How does a protein grip a surface that offers small, oily side chains in the middle and negative charges around the edge? Nonpolar groups gain from being buried, while carboxylates give up their water reluctantly. This was the problem posed by a predicted nuclease of the RNase H fold, in the HicB family, from Methylobacteriaceae. At the site, strands carried Ala18, Val20, Ala28 and Cys30, a loop supplied Glu16, and helices presented Glu43, Leu47, His48 and Glu77.

The target sequence, possibly one domain of the protein, was: MQGYIAIIQPPDSSGEYAVVFPDVPGCASCGETFASAVEAGREALSLHLGSMRADGEALPVARSYETILADPDWAEERQGATLQLITPRALTGERVRVNITIDKGLLRQADEAAQARGLTRSGLIEDALAATIGA

The starting binder, a nanobody, was: EVQLVESGGGTVQPGGSLRLSCEVSGTIGLFVNMGWDRQAPGKQRELVATIYSSGRTEYADSVKGRFAISRDKDKNTVYLEMNNLKPEDTAVYYCDVKTIRRGRLKVSDSWGQGTQVTVSS

Backbone model:
Amino acid sequence: MQGYIAIIQPPDSSGEYAVVFPDVPGCASCGETFASAVEAGREALSLHLGSMRADGEALPVARSYETILADPDWAEERQGATLQLITPRALTGERVRVNITIDKGLLRQADEAAQARGLTRSGLIEDALAATIGA
Amino acid sequence: EVQLVESGGGTVQPGGSLRLSCEVSGTIGLFVNMGWDRQAPGKQRELVATIYSSGRTEYADSVKGRFAISRDKDKNTVYLEMNNLKPEDTAVYYCDVKTIRRGRLKVSDSWGQGTQVTVSS
């Protein structure tokens, strides 16, 4: 997955971190902690890029850390900020068939949990994988 | 530098519907989210609904399935459609917005201008 550099500004009077993406105009997030701001940024980035793909648009060109660091257009936003590479979630909207072997008892429990949540088996598995890998 | 004006409140009978509007004006930075809170007399302010720049929405459990938040990007306006209103929905409703300008998060609301919703028979 192609990552994009985020500029993450620490809290001021708002009490929250601010996240912007120089190469993804219109994509922004915030969070009460650095970690939650990064995760909200990953979500915002993933949805923004997903919308672009759904509309048939080319994804923005991702510039390097060094290029963003040197870009004068972003000098003010970088002041006091952290620059971090944020990679969108792996969910591309394209589904592929995979074969796995799982403990029969665990699979039964997973099917029961999926049914209780209104999900298919595949849907539950995707949610669990996304949660485990931080997607 | 951002001003929020709520409107659309009123008095309705139980089961009725209302549509609240929140118009955002002024120097608006990069949009992060916008939402509605409410405060009933003697109660703490409660988050009702939020819409994010991605279009994703979130709702308080007490209003899920009855309220719908939406955004008109051309008018910088957020709407709250409230259906099947109940007496417990009686409150002053406030909107708020989070934006980023020059890399910094700004939180704006209109605590003094909220709109009253009253549900009574």
């Amino acid at each position: 997955m192609q990552g994009y550099i985020a500029i993450i500004q620490p809290p001021d009077s708002s009490g929250e971190y601010a996240v912007v993406f120089p190469d993804v105009p219109g994509c922004a997030s915030c969070g009460e902690t650095f970690a939650s701001a990064v995760e909200a940024g990953r979500e915002a980035l993933s949805l923004h890029l997903g919308s672009m793909r759904a509309d048939g648009e080319a994804l923005p060109v991702a510039r390097s850390y060094e290029t963003i660091l040197a870009d004068p257009d972003w000098a003010e936003e970088r002041q006091g900020a952290t620059l971090q590479l944020i990679t969108p979630r792996a969910l591309t909207g394209e589904r592929v068939r995979v074969n796995i072997t799982i403990d029969k008892g665990l699979l039964r429990q997973a099917d029961e949990a999926a049914q209780a949540r209104g999900l298919t088996r595949s849907g539950l598995i995707e949610d669990a994988l996304a949660a485990t890998i931080g997607a | 530098e951002v001003q929020l004006v709520e409107s659309g409140g009123g008095t309705v009978q139980p089961g009725g519907s209302l549509r609240l509007s929140c118009e955002v004006s002024g120097t608006i930075g990069l949009f992060v989210n916008m939402g509605w809170d409410r405060q009933a007399p003697g109660k703490q302010r409660e988050l009702v609904a939020t819409i994010y720049s991605s279009g994703r929405t979130e709702y308080a459990d007490s209003v899920k399935g009855r309220f719908a938040i939406s955004r008109d990007k051309d008018k910088n306006t957020v709407y709250l459609e409230m259906n099947n209103l109940k007496p417990e929905d009686t409150a002053v409703y406030y909107c708020d917005v989070k934006t980023i300008r020059r890399g910094r998060l700004k939180v704006s609301d209109s605590w003094g201008q909220g709109t009253q919703v009253t549900v009574s028979s």

Numbering ran sequentially along each chain, without any antibody scheme. Every structure and every change in binding described here was computed, and none was measured. A script chose the swaps, and each mutant was compared with the template, the best design up to that point.

We began in the binder's CDR3 loop with p.Arg102His/p.Arg104Gln, which was predicted to diminish binding. Arg102 had lain against the target's Glu76, whereas histidine only brushed Glu77. Arg104 had grazed the target's Gln9 and Asp12, and glutamine kept just the touch on Gln9. Giving up two positive charges beside an acidic surface was a plausible cost.

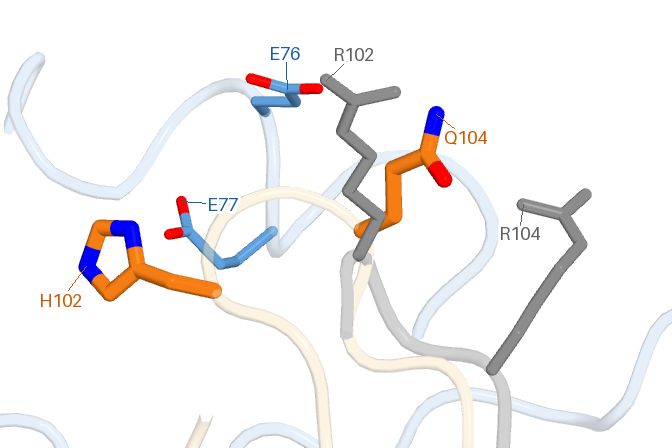
Swaps p.Arg102His/p.Arg104Gln near target Glu76 and Glu77, with the old binder laid onto the new pose, old side chains gray, new ones orange and target residues blue. The close-ups each come from a single predicted structure, whose polar contacts are dashed; the text follows the consensus of the predictions, so the two can differ.

Also in CDR3, p.Lys98Tyr/p.Gly103Leu was far inferior by the score. Lys98 had formed a salt bridge with the target's Glu16, and Gly103 had sat lightly against Gln9, Ala18 and Glu77. The mutant had no reliable placement, so its contacts could not be read. Tyrosine could not supply the charge and leucine needed more room, and either might have mattered.

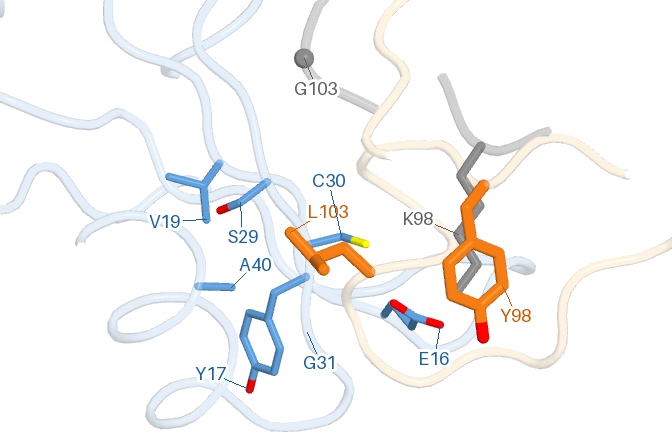
Swaps p.Lys98Tyr/p.Gly103Leu laid onto the template's pose, near target Glu16, Tyr17 and Cys30.

The mutant p.Leu30Ser/p.Leu105Lys was expected to hurt badly. In CDR1, Leu30 had covered the target's Val20, Gly26 and Ala28, while in CDR3, Leu105 had rested on Ser14, Glu16 and Cys30. With both leucines made polar, no convincing complex emerged, perhaps because so much nonpolar packing went at once.

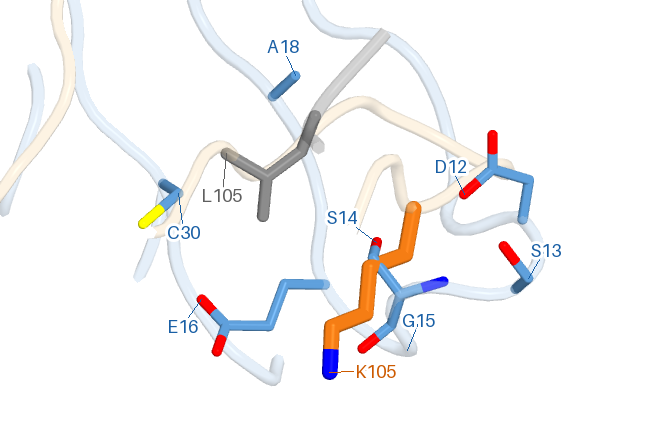
Swap p.Leu105Lys laid onto the template's pose, near target Ser14, Glu16 and Cys30.

With p.Ile100Thr/p.Leu105Glu, predicted binding diminished sharply. The binder's Ile100, in CDR3, had nestled against the target's Ala18 and Val20. Threonine offered that patch less hydrocarbon, and glutamate at 105 would have brought a like charge toward the target's Glu16. These remained inferences, since the mutant's position was uncertain.

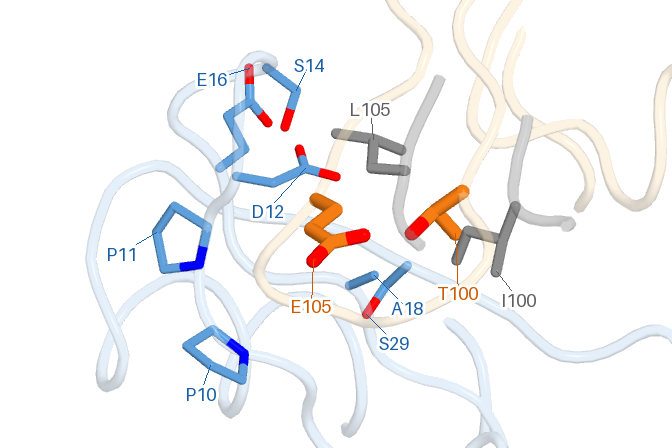
Swaps p.Ile100Thr/p.Leu105Glu laid onto the template's pose, near target Asp12, Glu16 and Ala18.

Next, p.Gly103Leu/p.Leu105His came out far inferior by the score. It added bulk at the binder's close-lying glycine and put a polar ring where leucine had met the target's Ser14, Glu16 and Cys30. No dependable arrangement was found, and the two effects could not be separated.

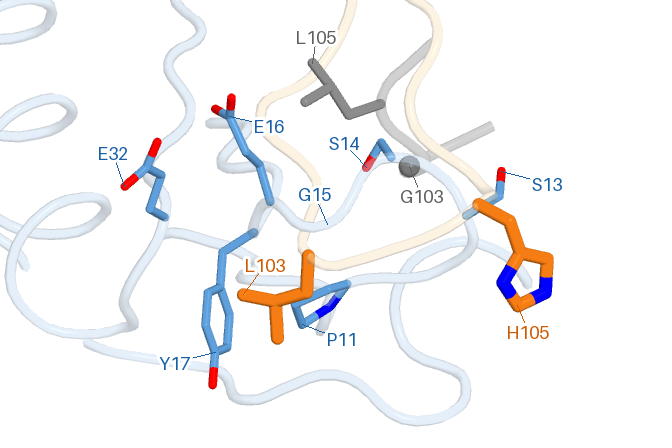
Swaps p.Gly103Leu/p.Leu105His laid onto the template's pose, near target Ser14, Glu16 and Tyr17.

The pair p.Lys98Asn/p.Leu105Met was predicted to diminish binding greatly. Methionine kept binder position 105 nonpolar, but asparagine, short and neutral, could not reproduce the salt bridge to the target's Glu16. The docking was again unresolved. Both mutants lacking Lys98 had fared this way, which suggested a role for its charge, though each carried a second swap.

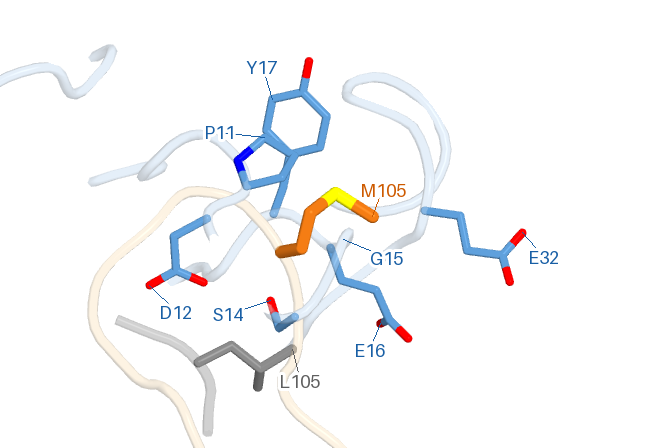
Swap p.Leu105Met laid onto the template's pose, near target Asp12, Ser14 and Glu16.

For p.Leu30Ile/p.Ile100Thr, the expectation was that it would hurt. The binder's Ile30 still reached the target's Gly26 and Ala28 but lost Val20. Thr100 merely skimmed Ala18, Val20 and Ala28, where isoleucine had pressed against the first two. Both swaps thus loosened the cover over the target's Val20, a likely reason for the decline.

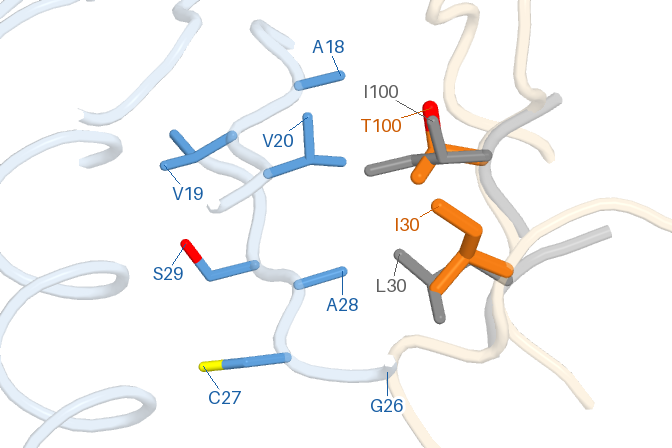
Swaps p.Leu30Ile/p.Ile100Thr beside target Ala18, Val20, Gly26 and Ala28.

Spanning CDR1 and CDR2, p.Asn33Tyr/p.Ser54Gly was expected to hurt severely. Asn33 had just reached the target's Cys30, and Ser54 had leaned on the helix at Leu47. The mutant could not be placed with confidence. A large ring at 33 might have crowded the interface, but this pair alone could not tell us which swap was responsible.

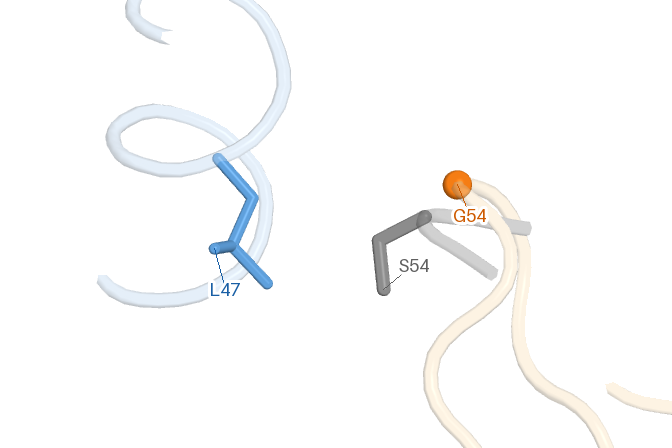
Swap p.Ser54Gly laid onto the template's pose, near target Leu47.

By the score, p.Asn33Ser/p.Ile100Leu was inferior. The binder's Ser33 made no lasting contact, and Leu100 held the target's Ala18 but let go of Val20. Elsewhere, the binder's Leu105 lost its packing against Glu16 and Cys30. Leucine and isoleucine differ only in branching, so shape seemed to matter here as well as oiliness.

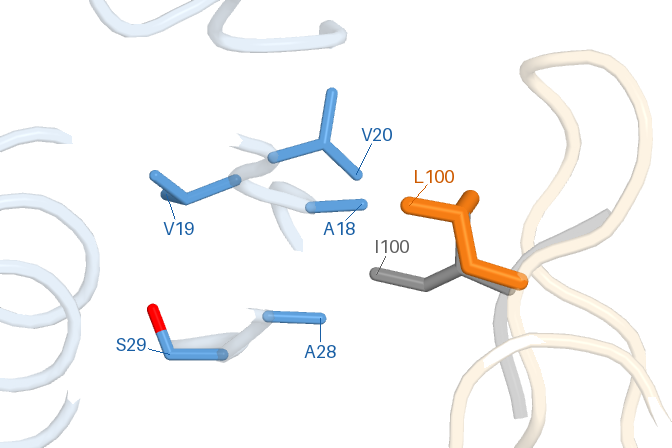
Swap p.Ile100Leu beside target Ala18, Val20 and Ala28.

Back in CDR3, p.Arg104Asn/p.Leu105Asn was predicted to diminish binding. Asn104 lost the arginine's faint contacts with the target's Gln9 and Asp12. The whole pose shifted, and Asn105 settled against the target's Gln9 and Glu77, away from the leucine's partners. Those new contacts apparently did not make up for the old ones.

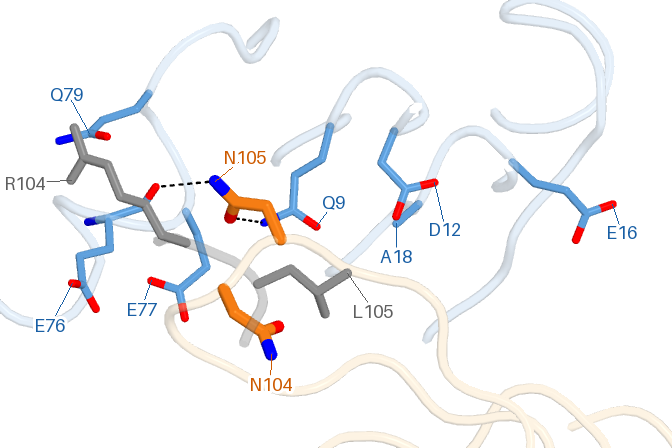
Swaps p.Arg104Asn/p.Leu105Asn near target Gln9, Glu16 and Glu77.

The mutant p.Arg56Lys/p.Val107Ile was predicted to boost binding, and it became the template. In CDR2, Lys56 kept both the packing and the salt bridge that arginine had made with the target's Glu43. In CDR3, Ile107 grazed the target's Ser14 just as valine had. Either positive side chain could evidently serve at 56, but the unchanged contacts did not explain the gain.

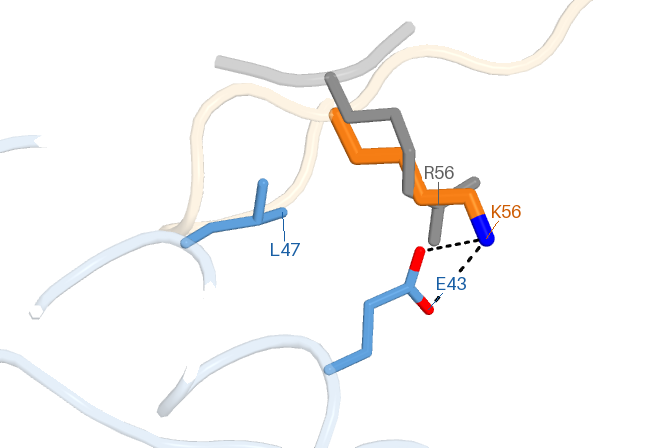
Swap p.Arg56Lys beside target Glu43 and Leu47.

On that background, p.Ser54Pro/p.Arg104Tyr was far inferior by the score, and no trustworthy complex was obtained. Proline would have constrained the CDR2 backbone where serine met the target's Leu47. Tyrosine removed a positive charge that had hovered near the target's Gln9, Asp12 and Ala18. Either could have unsettled the fit.

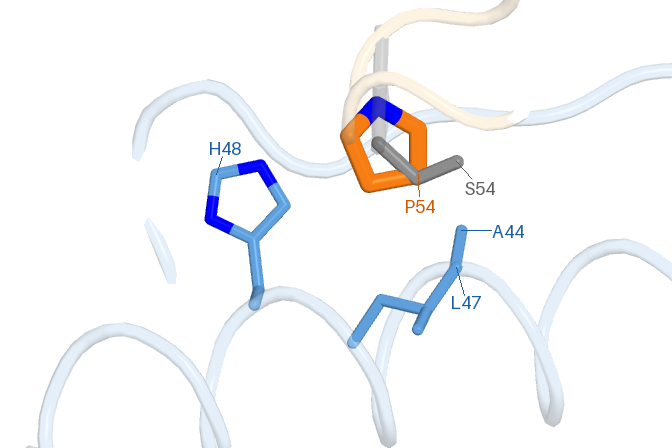
Swap p.Ser54Pro laid onto the template's pose, near target Ala44, Leu47 and His48.

Then p.Leu30Arg/p.Leu105Asp was predicted to diminish binding steeply. One charge replaced the leucine over the target's Val20, Gly26 and Ala28, a patch with nothing to neutralize it. The other replaced the leucine beside the target's acidic Glu16. Both looked chemically mismatched, although the mutant gave no settled geometry in which to check.

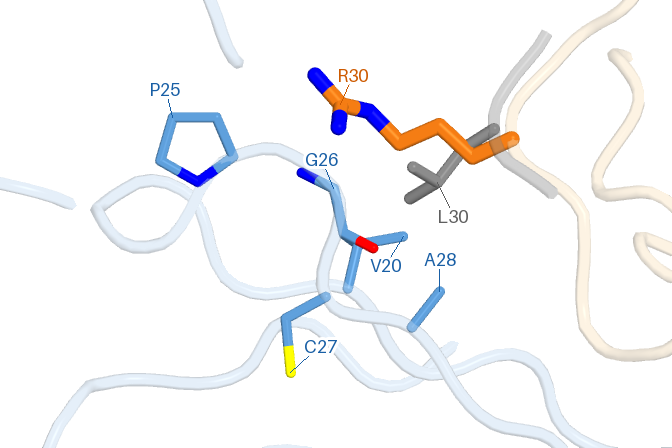
Swap p.Leu30Arg laid onto the template's pose, near target Val20, Gly26 and Ala28.

The combination p.Ser54Gly/p.Arg101Ser was expected to help, and both swaps were carried forward. Gly54 traded serine's packing on the target's Leu47 for light contact with Ala44, Leu47 and His48. Next door, the binder's Ser53 gained a hydrogen bond to the backbone of the target's Gly26. Position 101, in CDR3, had no persistent contact before or after. Glycine may have let CDR2 settle closer, though its share was not isolated. Its success here also pointed to Tyr33 as the likelier problem in the earlier pairing.

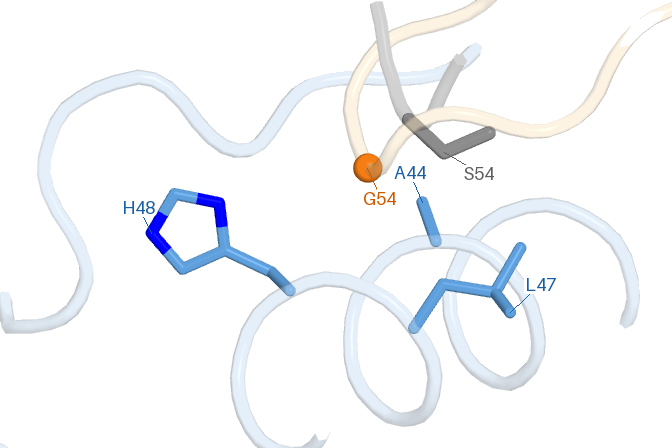
Swap p.Ser54Gly beside target Ala44, Leu47 and His48.

Against this template, p.Gly54Ala/p.Gly103Leu was inferior by the score. Ala54 regained packing on the target's Leu47, but the binder's Ser53 lost its hydrogen bonds to the backbone of Gly26 and Ala28. Gly103 had by now been hydrogen bonding through its backbone to the target's Glu77, and leucine exchanged that for packing on Glu76. The binder's Leu105 picked up Ile7, while its Asp109 came close to the like charge of Glu16. The added packing seemed a poor trade for the hydrogen bonds.

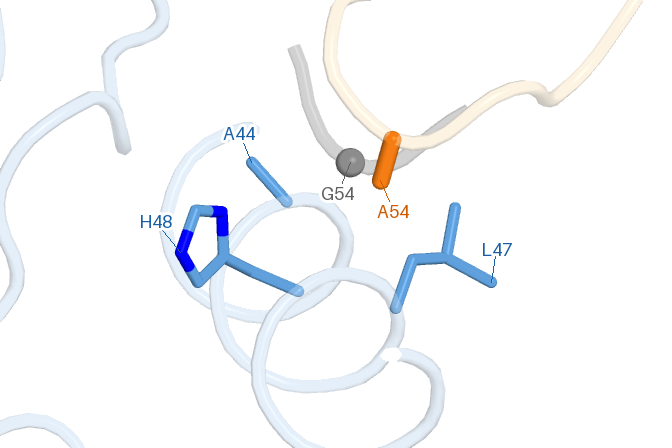
Swap p.Gly54Ala beside target Ala44, Leu47 and His48.

The mutant p.Ile28Asp/p.Asp109Arg was predicted to boost binding and took over as the template. Neither binder position, 28 in CDR1 or 109 in CDR3, touched the target consistently before or after. Elsewhere, the binder's Val32 gained packing on the target's Cys30, and Leu105 on Ile7. Reversing the charge at 109 might have suited the acidic surface near Glu16, but no direct contact established that.

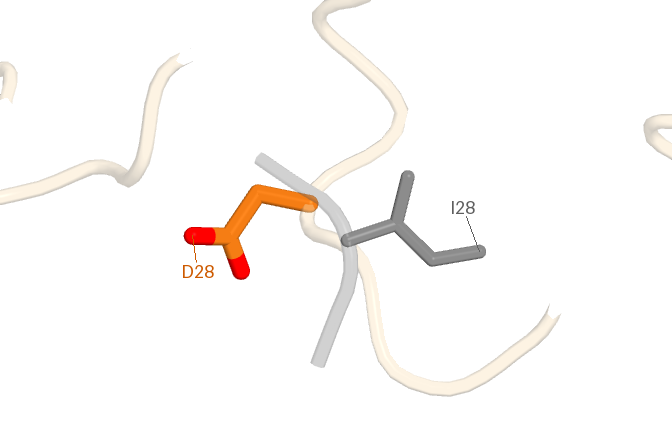
Swap p.Ile28Asp, with the old binder laid onto the new pose and no target residue close enough to be drawn.

That design was the overall best, far superior to the start by the score and with a confidently modelled interface. It carried p.Ile28Asp/p.Ser54Gly/p.Arg56Lys/p.Arg101Ser/p.Val107Ile/p.Asp109Arg.

Its sequence was: EVQLVESGGGTVQPGGSLRLSCEVSGTDGLFVNMGWDRQAPGKQRELVATIYSGGKTEYADSVKGRFAISRDKDKNTVYLEMNNLKPEDTAVYYCDVKTISRGRLKISRSWGQGTQVTVSS

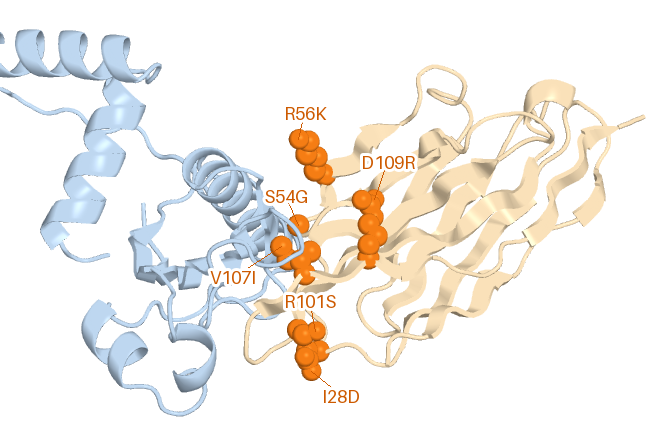
The whole final complex, with the target pale blue, the binder pale orange and side chains that differ from the start as orange spheres.

So what did this target want? The predictions favored well-fitted nonpolar side chains over its strands. The binder's Leu30 lay on Val20 and Gly26, Val32 on Ser29 and Cys30, and Ile100 on Ala18 and Val20. The binder's Leu105 ended up against Ile7, Gln9, Val20 and Glu77, with Ile107 on Glu16 and Ala18.

At the rim, they favored positive binder side chains facing the target's glutamates: Lys98 to Glu16, Lys56 to Glu43, and Arg102 to Glu77, with Arg102 also reaching Trp74 and the backbone of Asp73. Where the chains came closest, they favored small residues. The binder's Ser53 hydrogen bonded to His48 and the backbone of Gly26 and Ala28, while Gly54 and Gly103 used their own backbones to bond to His48 and Glu77, respectively.

Every swap came with a partner, so the cautions applied to combinations. The predictions disfavored mutants with polar or charged residues at binder positions 30, 100 or 105, altered branching at 30 or 100, a lost positive charge at 98, 102 or 104, or added bulk at 33, 54 or 103.